Fitting a nanobody to an acyl carrier protein

An acidic surface interrupted by greasy patches poses a chemical problem: a binder must cover the nonpolar side chains without burying charges unpartnered. The target here, an acyl carrier protein from Nocardiopsaceae, offered such a surface across helices and adjoining loops. All structures and binding effects described were computed, and none was measured.

Target sequence: MAEPLKMEEMVEIISTCAGVDTDPVTAATHTFEELGVDSLAVMGMVTEIEHRTGRRLAEGADSSPGPTDLLDLVNGTITKEA

Starting nanobody: QVQLQESGGGLVQAGGSLRLSCAAAGRTDSLSRIGWFRQAPGKEREFVGTMLFSEDEAYYADSVKGRFIISRDNAKNTVYLQMNSLKPEDTAVYYCAAKLPYNPKGSEMDYWGQGTQVTVSS

Backbone model:
């Protein structure tokens, strides 16, 4: 993906996959738990992101605590040392 | 550990501008985001805006949108809050805060600065 995934698109994916209606500011400041997005919904979101981007996300993406953490993995901003 | 230091606060007339700086030191290469918050006397601390490092984009509370601009100097590990068209109701202590990725304690920021006073006179 040449451009990073934006929080606006993440909010759309949350709505589509988890049925939770939110906004970029709220998503940027809350965990999935605080948003009411359960772990199964996050797994579905990871699958959807992989489909949209054509990329395989790092192991553990479906355990991301919040939308910003998942976004960090998608965009490759967080470099895992191992 | 990450240490944050705000600077740039002061007294300014309504309609004026100030630029706050948040200098980060320590293990800053793993930060997920830096955010700006403010607390006026007798009020709860209020979210102002945040810079998400993964997309290099900023998001703002409605009360400041269009007036405040967050930017980053990655080479100096510094995030700025440019405050334009200031109003007396913007008077507060402004804090920067940083978030590590993968923090299971929820949305609370991991590190906080000590704050810098901004006073907007009418």
């Amino acid at each position: 993906m040449a451009e990073p995934l934006k929080m606006e698109e993440m909010v759309e994916i949350i709505s589509t996959c988890a049925g939770v209606d939110t906004d970029p500011v709220t998503a940027a400041t809350h965990t999935f738990e605080e948003l009411g997005v359960d772990s199964l919904a996050v797994m579905g979101m990871v699958t959807e992101i992989e489909h949209r981007t054509g990329r395989r996300l790092a192991e553990g993406a479906d355990s991301s605590p919040g939308p910003t953490d998942l976004l960090d993995l998608v965009n490759g901003t967080i470099t895992k040392e191992a | 550990q990450v240490q944050l230091q705000e600077s740039g606060g002061g007294l300014v007339q309504a309609g004026g501008s100030l630029r706050l700086s948040c200098a980060a030191a320590g293990r800053t290469d793993s930060l997920s985001r830096i955010g700006w918050f403010r607390q006026a006397p007798g009020k709860e601390r209020e979210f102002v805006g945040t810079m998400l490092f993964s997309e290099d984009e900023a998001y703002y509370a409605d009360s400041v949108k269009g007036r405040f601009i967050i930017s980053r100097d990655n080479a100096k590990n510094t995030v700025y809050l440019q405050m334009n068209s200031l109003k007396p109701e913007d008077t507060a202590v402004y804090y920067c805060a940083a978030k590590l990725p993968y923090n299971p304690k929820g949305s609370e920021m991991d590190y906080w600065g000590q704050g810098t006073q901004v006073t907007v006179s009418s």

Residues are numbered sequentially along each chain, without an antibody numbering scheme. Every change was made in the nanobody, and each mutant was compared with the parent, the best design up to that point.

The first mutant was E55H+S107Y. In CDR2, Glu55 lay against the target's Pro4 and Lys6 and hydrogen-bonded to its Met7 backbone; in CDR3, Ser107 touched the target's His30 and hydrogen-bonded to Glu34. Predicted affinity fell, and no reliable pose emerged. Rings may have fitted these polar contacts poorly.

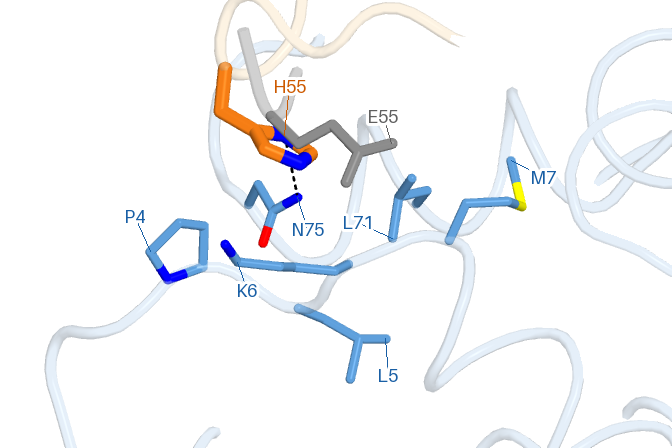
E55H near Pro4, Lys6 and Met7, with the old side chain gray, the new one orange and target residues blue. The close-ups each come from a single predicted structure, whose polar contacts are dashed; the text goes by what most predictions agree on, which may be fewer bonds.

E55V+S107R replaced the same two residues. The calculation disfavored it and could not place it with confidence. Arginine might seem a natural partner for the target's Glu34, but any benefit failed to show alongside the loss of the acid near Lys6.

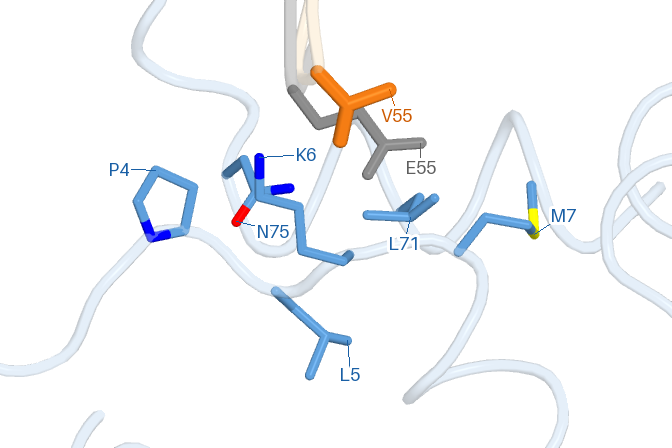
E55V beside the target's Pro4, Lys6 and Met7.

L52Y+P101I altered Leu52 of CDR2, which rested on the target's Met7 and Thr68, and Pro101 of CDR3, which met its Ile78. The mutant scored below the parent, with no dependable pose. Tyrosine may have been too bulky, or isoleucine may have reshaped the loop.

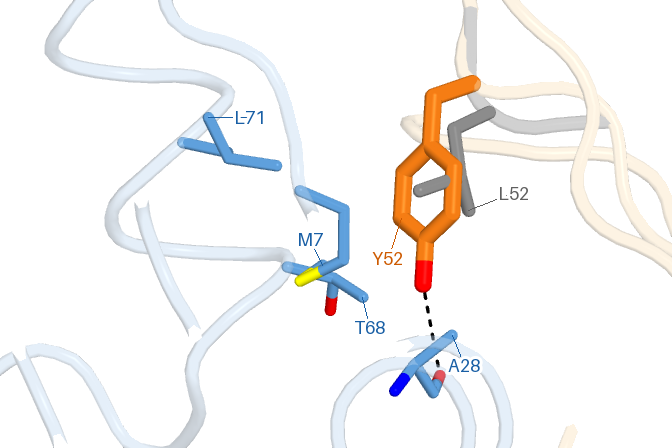
L52Y near the target's Met7, Ala28 and Thr68.

L52Y+E55W put aromatic rings at two CDR2 positions that contacted the target's Met7. Predicted affinity decreased, and the binding mode was unresolved. Crowding was a plausible cause.

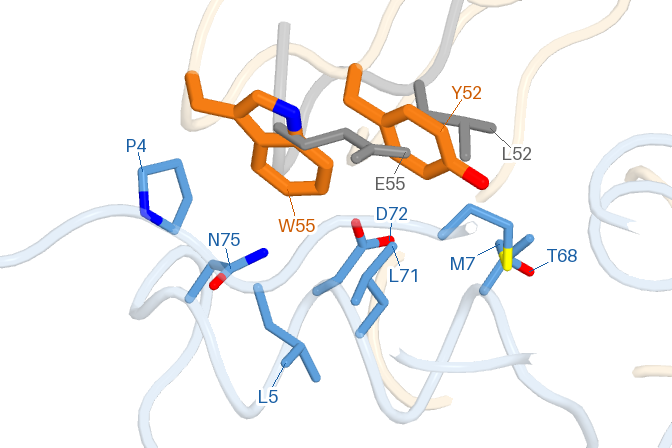
E55W+L52Y near the target's Met7, Thr68 and Leu71.

R33N+E55D shortened both Glu55 and CDR1's Arg33, which had leaned on and hydrogen-bonded to the target's Thr68. The modelled interaction got stronger, and this mutant became the parent. Asn33 made no steady contact. Asp55 kept the bond to the target's Met7, added a backbone hydrogen bond to Lys6 and packed against Lys6 and Leu71. The shorter acid perhaps seated the loop better, although removing arginine could also have helped.

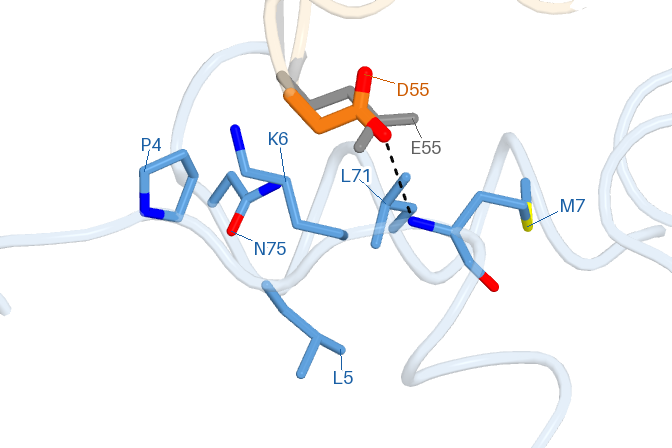
E55D among the target's Lys6, Met7 and Leu71.

L52W+D55Q changed that aspartate together with Leu52, which now touched the target's Ala28 as well as Met7 and Thr68. Predicted affinity fell sharply, and no credible pose was found. Both replacements were larger, again suggesting limited room.

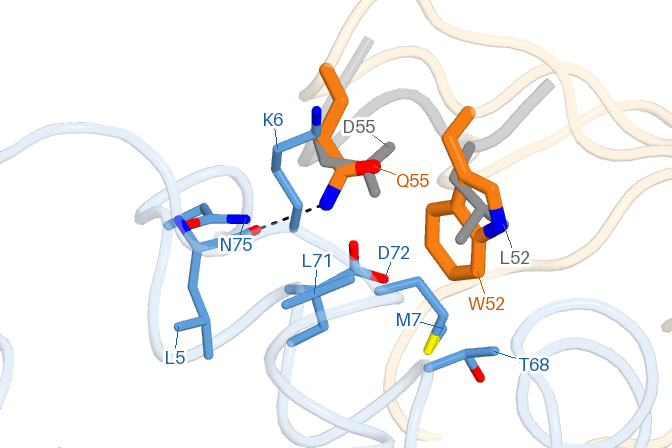
D55Q+L52W near the target's Lys6, Met7 and Thr68.

L52M+S54N paired another change at Leu52 with one at CDR2's Ser54, which hydrogen-bonded to the target's Asp72 and Asn75 and touched Thr77. This mutant scored far below the parent and could not be placed reliably. Even modest lengthening may have been too much here.

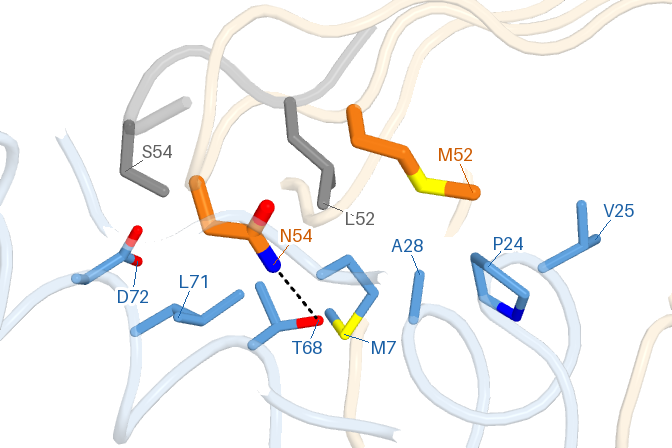
S54N+L52M near the target's Met7, Thr68 and Asp72.

S32R+D55E restored glutamate at position 55 and replaced CDR1's Ser32, a hydrogen-bond partner of the target's Asp72. The calculation strongly disfavored it, leaving the pose uncertain. Since glutamate had allowed a pose in the starting design, Arg32 was the likelier culprit, though it was never tested alone.

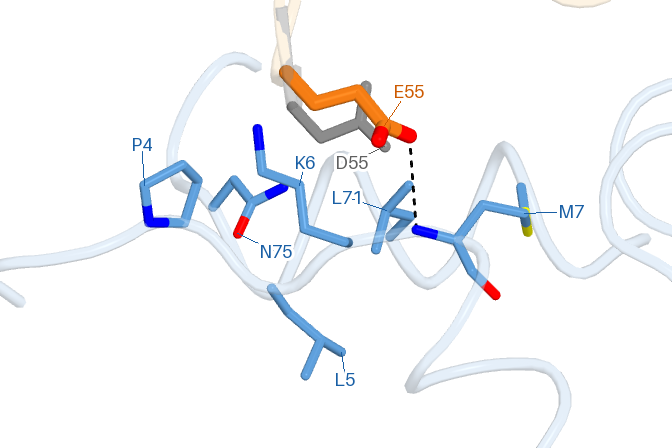
D55E beside the target's Lys6, Met7 and Leu71.

In Y59V+S107R, CDR2 gave up Tyr59, which hydrogen-bonded to the target's Met7 backbone and lay against Met7 and Pro24. Ser107 had only grazed the target around His30. The modelled interaction got much weaker, with no trustworthy pose. Valine lacks tyrosine's reach and hydroxyl, but Arg107 may have shared the blame.

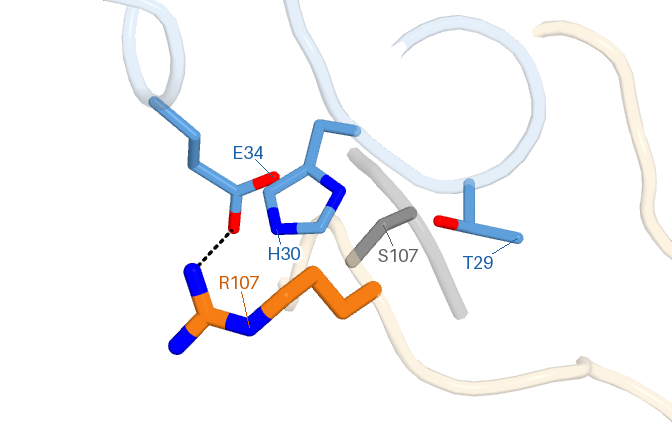
S107R near the target's Thr29, His30 and Glu34.

S54A+P101R removed the serine hydroxyl beside the target's Asp72 and the proline against its Ile78. Predicted affinity rose, and both changes were carried forward. Ala54 nestled against the target's Leu71 and Asp72, keeping the backbone bond to Asn75, while Arg101 formed a salt bridge with Asp72 and still touched Ile78. Ser107 gained a backbone bond to the target's Glu34. The new charge pairing may have helped offset the contacts lost, from the binder's Ser32, Phe47 and Lys99 to the target's Asp72, Thr29 and Asp69, respectively.

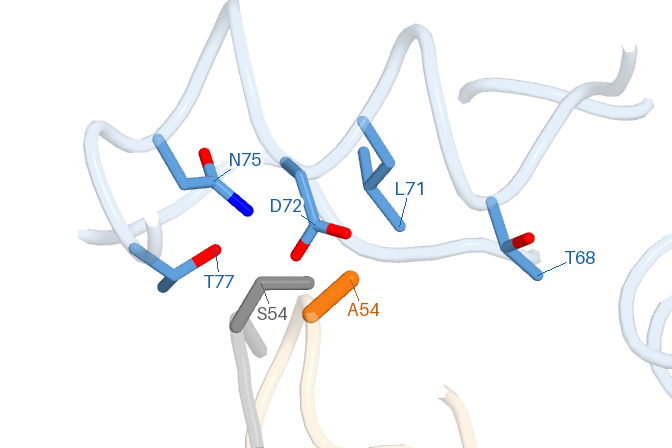
S54A beside the target's Leu71, Asp72 and Asn75.

L52R+S107G put a charge in place of the leucine against the target's Met7, Ala28 and Thr68, and stripped the side chain that touched His30. Predicted affinity decreased steeply, and no convincing pose remained. A long, charged residue probably suited the largely nonpolar patch badly.

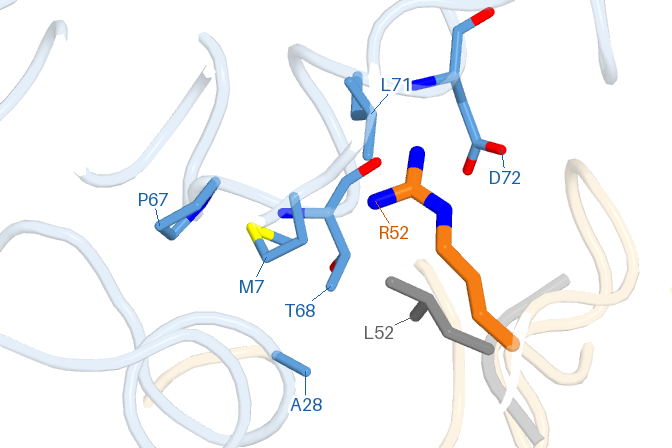
L52R, laid onto the parent's pose, near the target's Met7, Ala28 and Thr68.

A54S+S107G combined the same glycine with a return to serine beside the target's Leu71 and Asp72. It scored below the parent. Ser54 merely reproduced alanine's contacts, while Gly107 exchanged contacts with the target's His30 and Glu34 for a backbone bond to Thr29. An unpartnered hydroxyl or a looser loop could have been responsible.

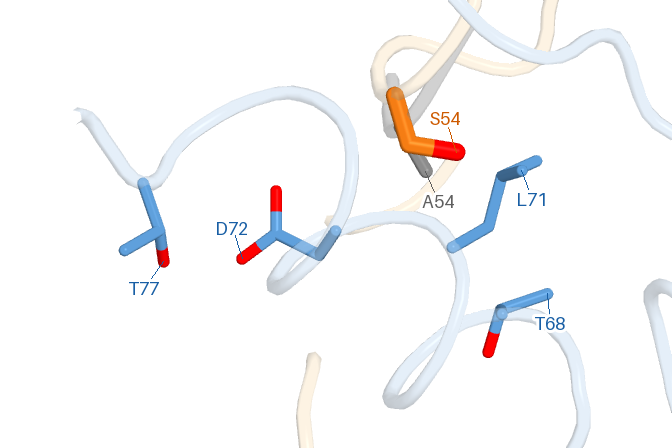
A54S beside the target's Leu71 and Asp72.

K99R+N103K changed two CDR3 residues: Lys99 now had no steady partner, and Asn103 only brushed the target's Thr31. The calculation favored this mutant, which became the parent. Arg99 lay along the target's Thr29 and hydrogen-bonded to its backbone, and the binder's Gly106 gained a backbone bond to Glu34. Lys103 made only glancing contacts. Arginine's reach offered the clearer explanation, although added positive charge might also have suited the acidic surface.

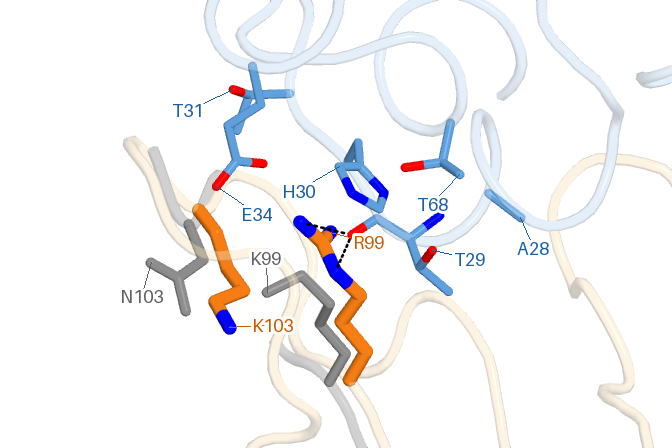
K99R+N103K near the target's Thr29, Thr31 and Glu34.

R99S+K105M removed that arginine and CDR3's Lys105, which skimmed the target's Thr31 and Glu34. Predicted affinity fell by a wide margin. Neither new residue held a steady contact, the pose shifted, and Gly106 lost its bond to the target's Glu34. Arg99 may have anchored the loop, though two positive charges were lost together.

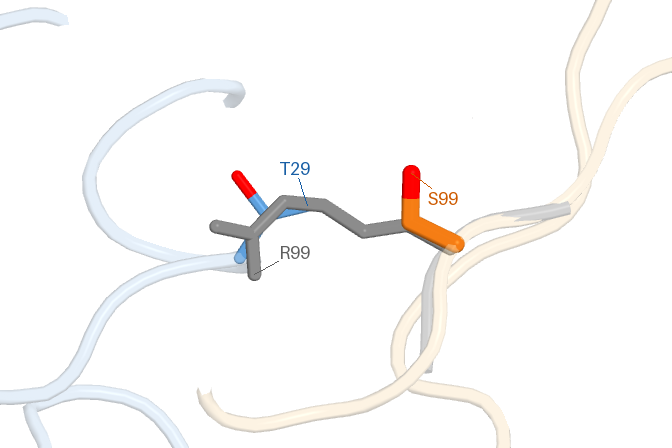
R99S near the target's Thr29, with the parent laid onto the new pose.

L52V+P104L trimmed the leucine against the target's Met7, Ala28 and Thr68 and replaced CDR3's Pro104, in faint contact with Thr31 and Glu33. Predicted affinity increased, and both changes were kept. Val52 touched its neighbors only lightly, while Leu104 settled against the target's Pro65. New nonpolar contact, relief of crowding or both could have accounted for the gain.

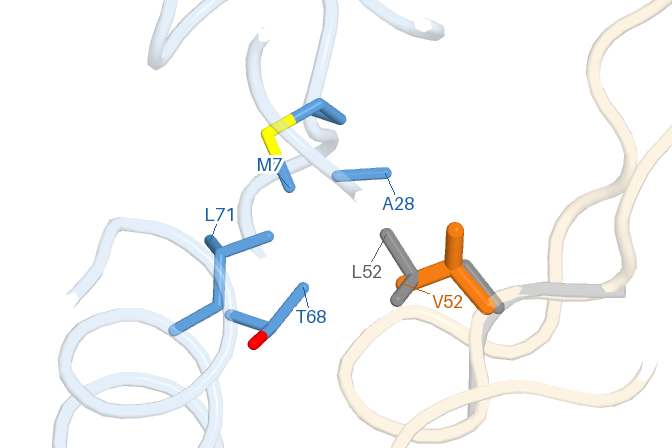
L52V facing the target's Met7, Ala28 and Thr68.

Y102M+S107G replaced Ser107, still against the target's His30, and CDR3's Tyr102, which packed against Pro65 and Asp69 and made a backbone bond to Asp69. Predicted affinity was essentially unchanged, so the parent was retained. Met102 preserved tyrosine's contacts, and Gly107 just grazed the target. The aromatic ring was apparently dispensable.

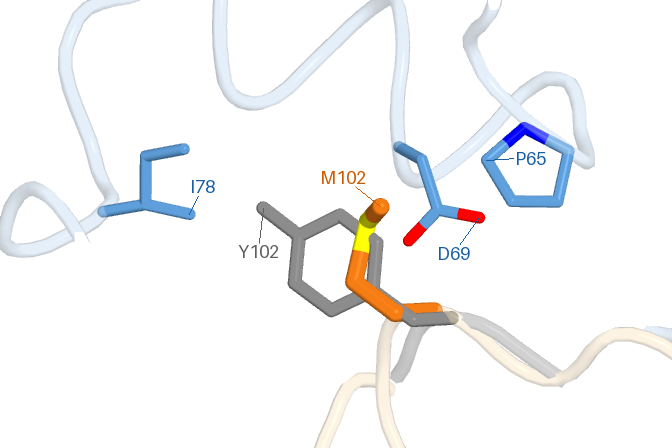
Y102M near the target's Pro65, Asp69 and Ile78.

A54R+Y102V changed the same tyrosine and the alanine against the target's Leu71 and Asp72. The modelled interaction got far weaker, and no pose was well supported. Arginine probably overfilled alanine's space despite the nearby acid, and valine may have lacked the reach of tyrosine or methionine.

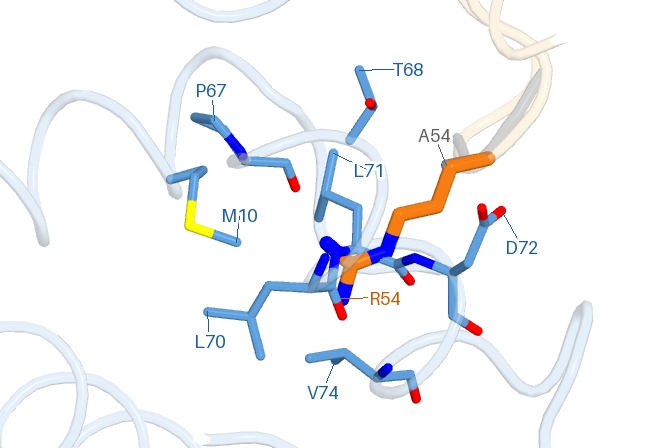
A54R, laid onto the parent's pose, near the target's Thr68, Leu71 and Asp72.

The best design overall carried R33N+L52V+S54A+E55D+K99R+P101R+N103K+P104L. It scored far above the starting nanobody, although its predicted interface was only moderately certain.

Final sequence: QVQLQESGGGLVQAGGSLRLSCAAAGRTDSLSNIGWFRQAPGKEREFVGTMVFADDEAYYADSVKGRFIISRDNAKNTVYLQMNSLKPEDTAVYYCAARLRYKLKGSEMDYWGQGTQVTVSS

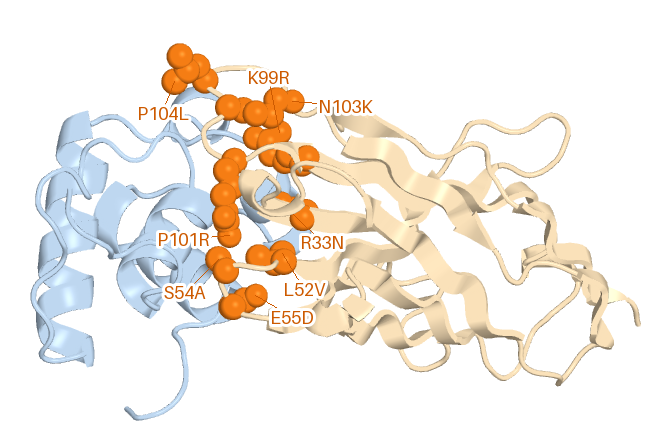
The final complex, with the target pale blue, the nanobody pale orange and changed side chains as orange spheres.

The predictions favored a compact CDR2: valine at 52 facing the target's Met7, alanine at 54 against Leu71, and aspartate at 55 beside Lys6. The binder's Glu57 paired with that lysine, and its Tyr59 supplied a ring and a hydrogen bond at Met7. Outside this loop, Asn33 ultimately bonded to the target's Ala28 backbone, and framework Phe47 covered Val25.

In CDR3, the predictions favored arginine at 99 for the target's Thr29 backbone and at 101 for Asp72, with tyrosine or methionine at 102 and leucine at 104 covering Pro65. Mutants with longer side chains at 52, 54 or 55, or bulky ones at 32 or 107, were disfavored, even when they added positive charge. Because changes always came in pairs, these preferences remained inferences: small residues where the fit looked tight, and positive charge where it could reach a partner.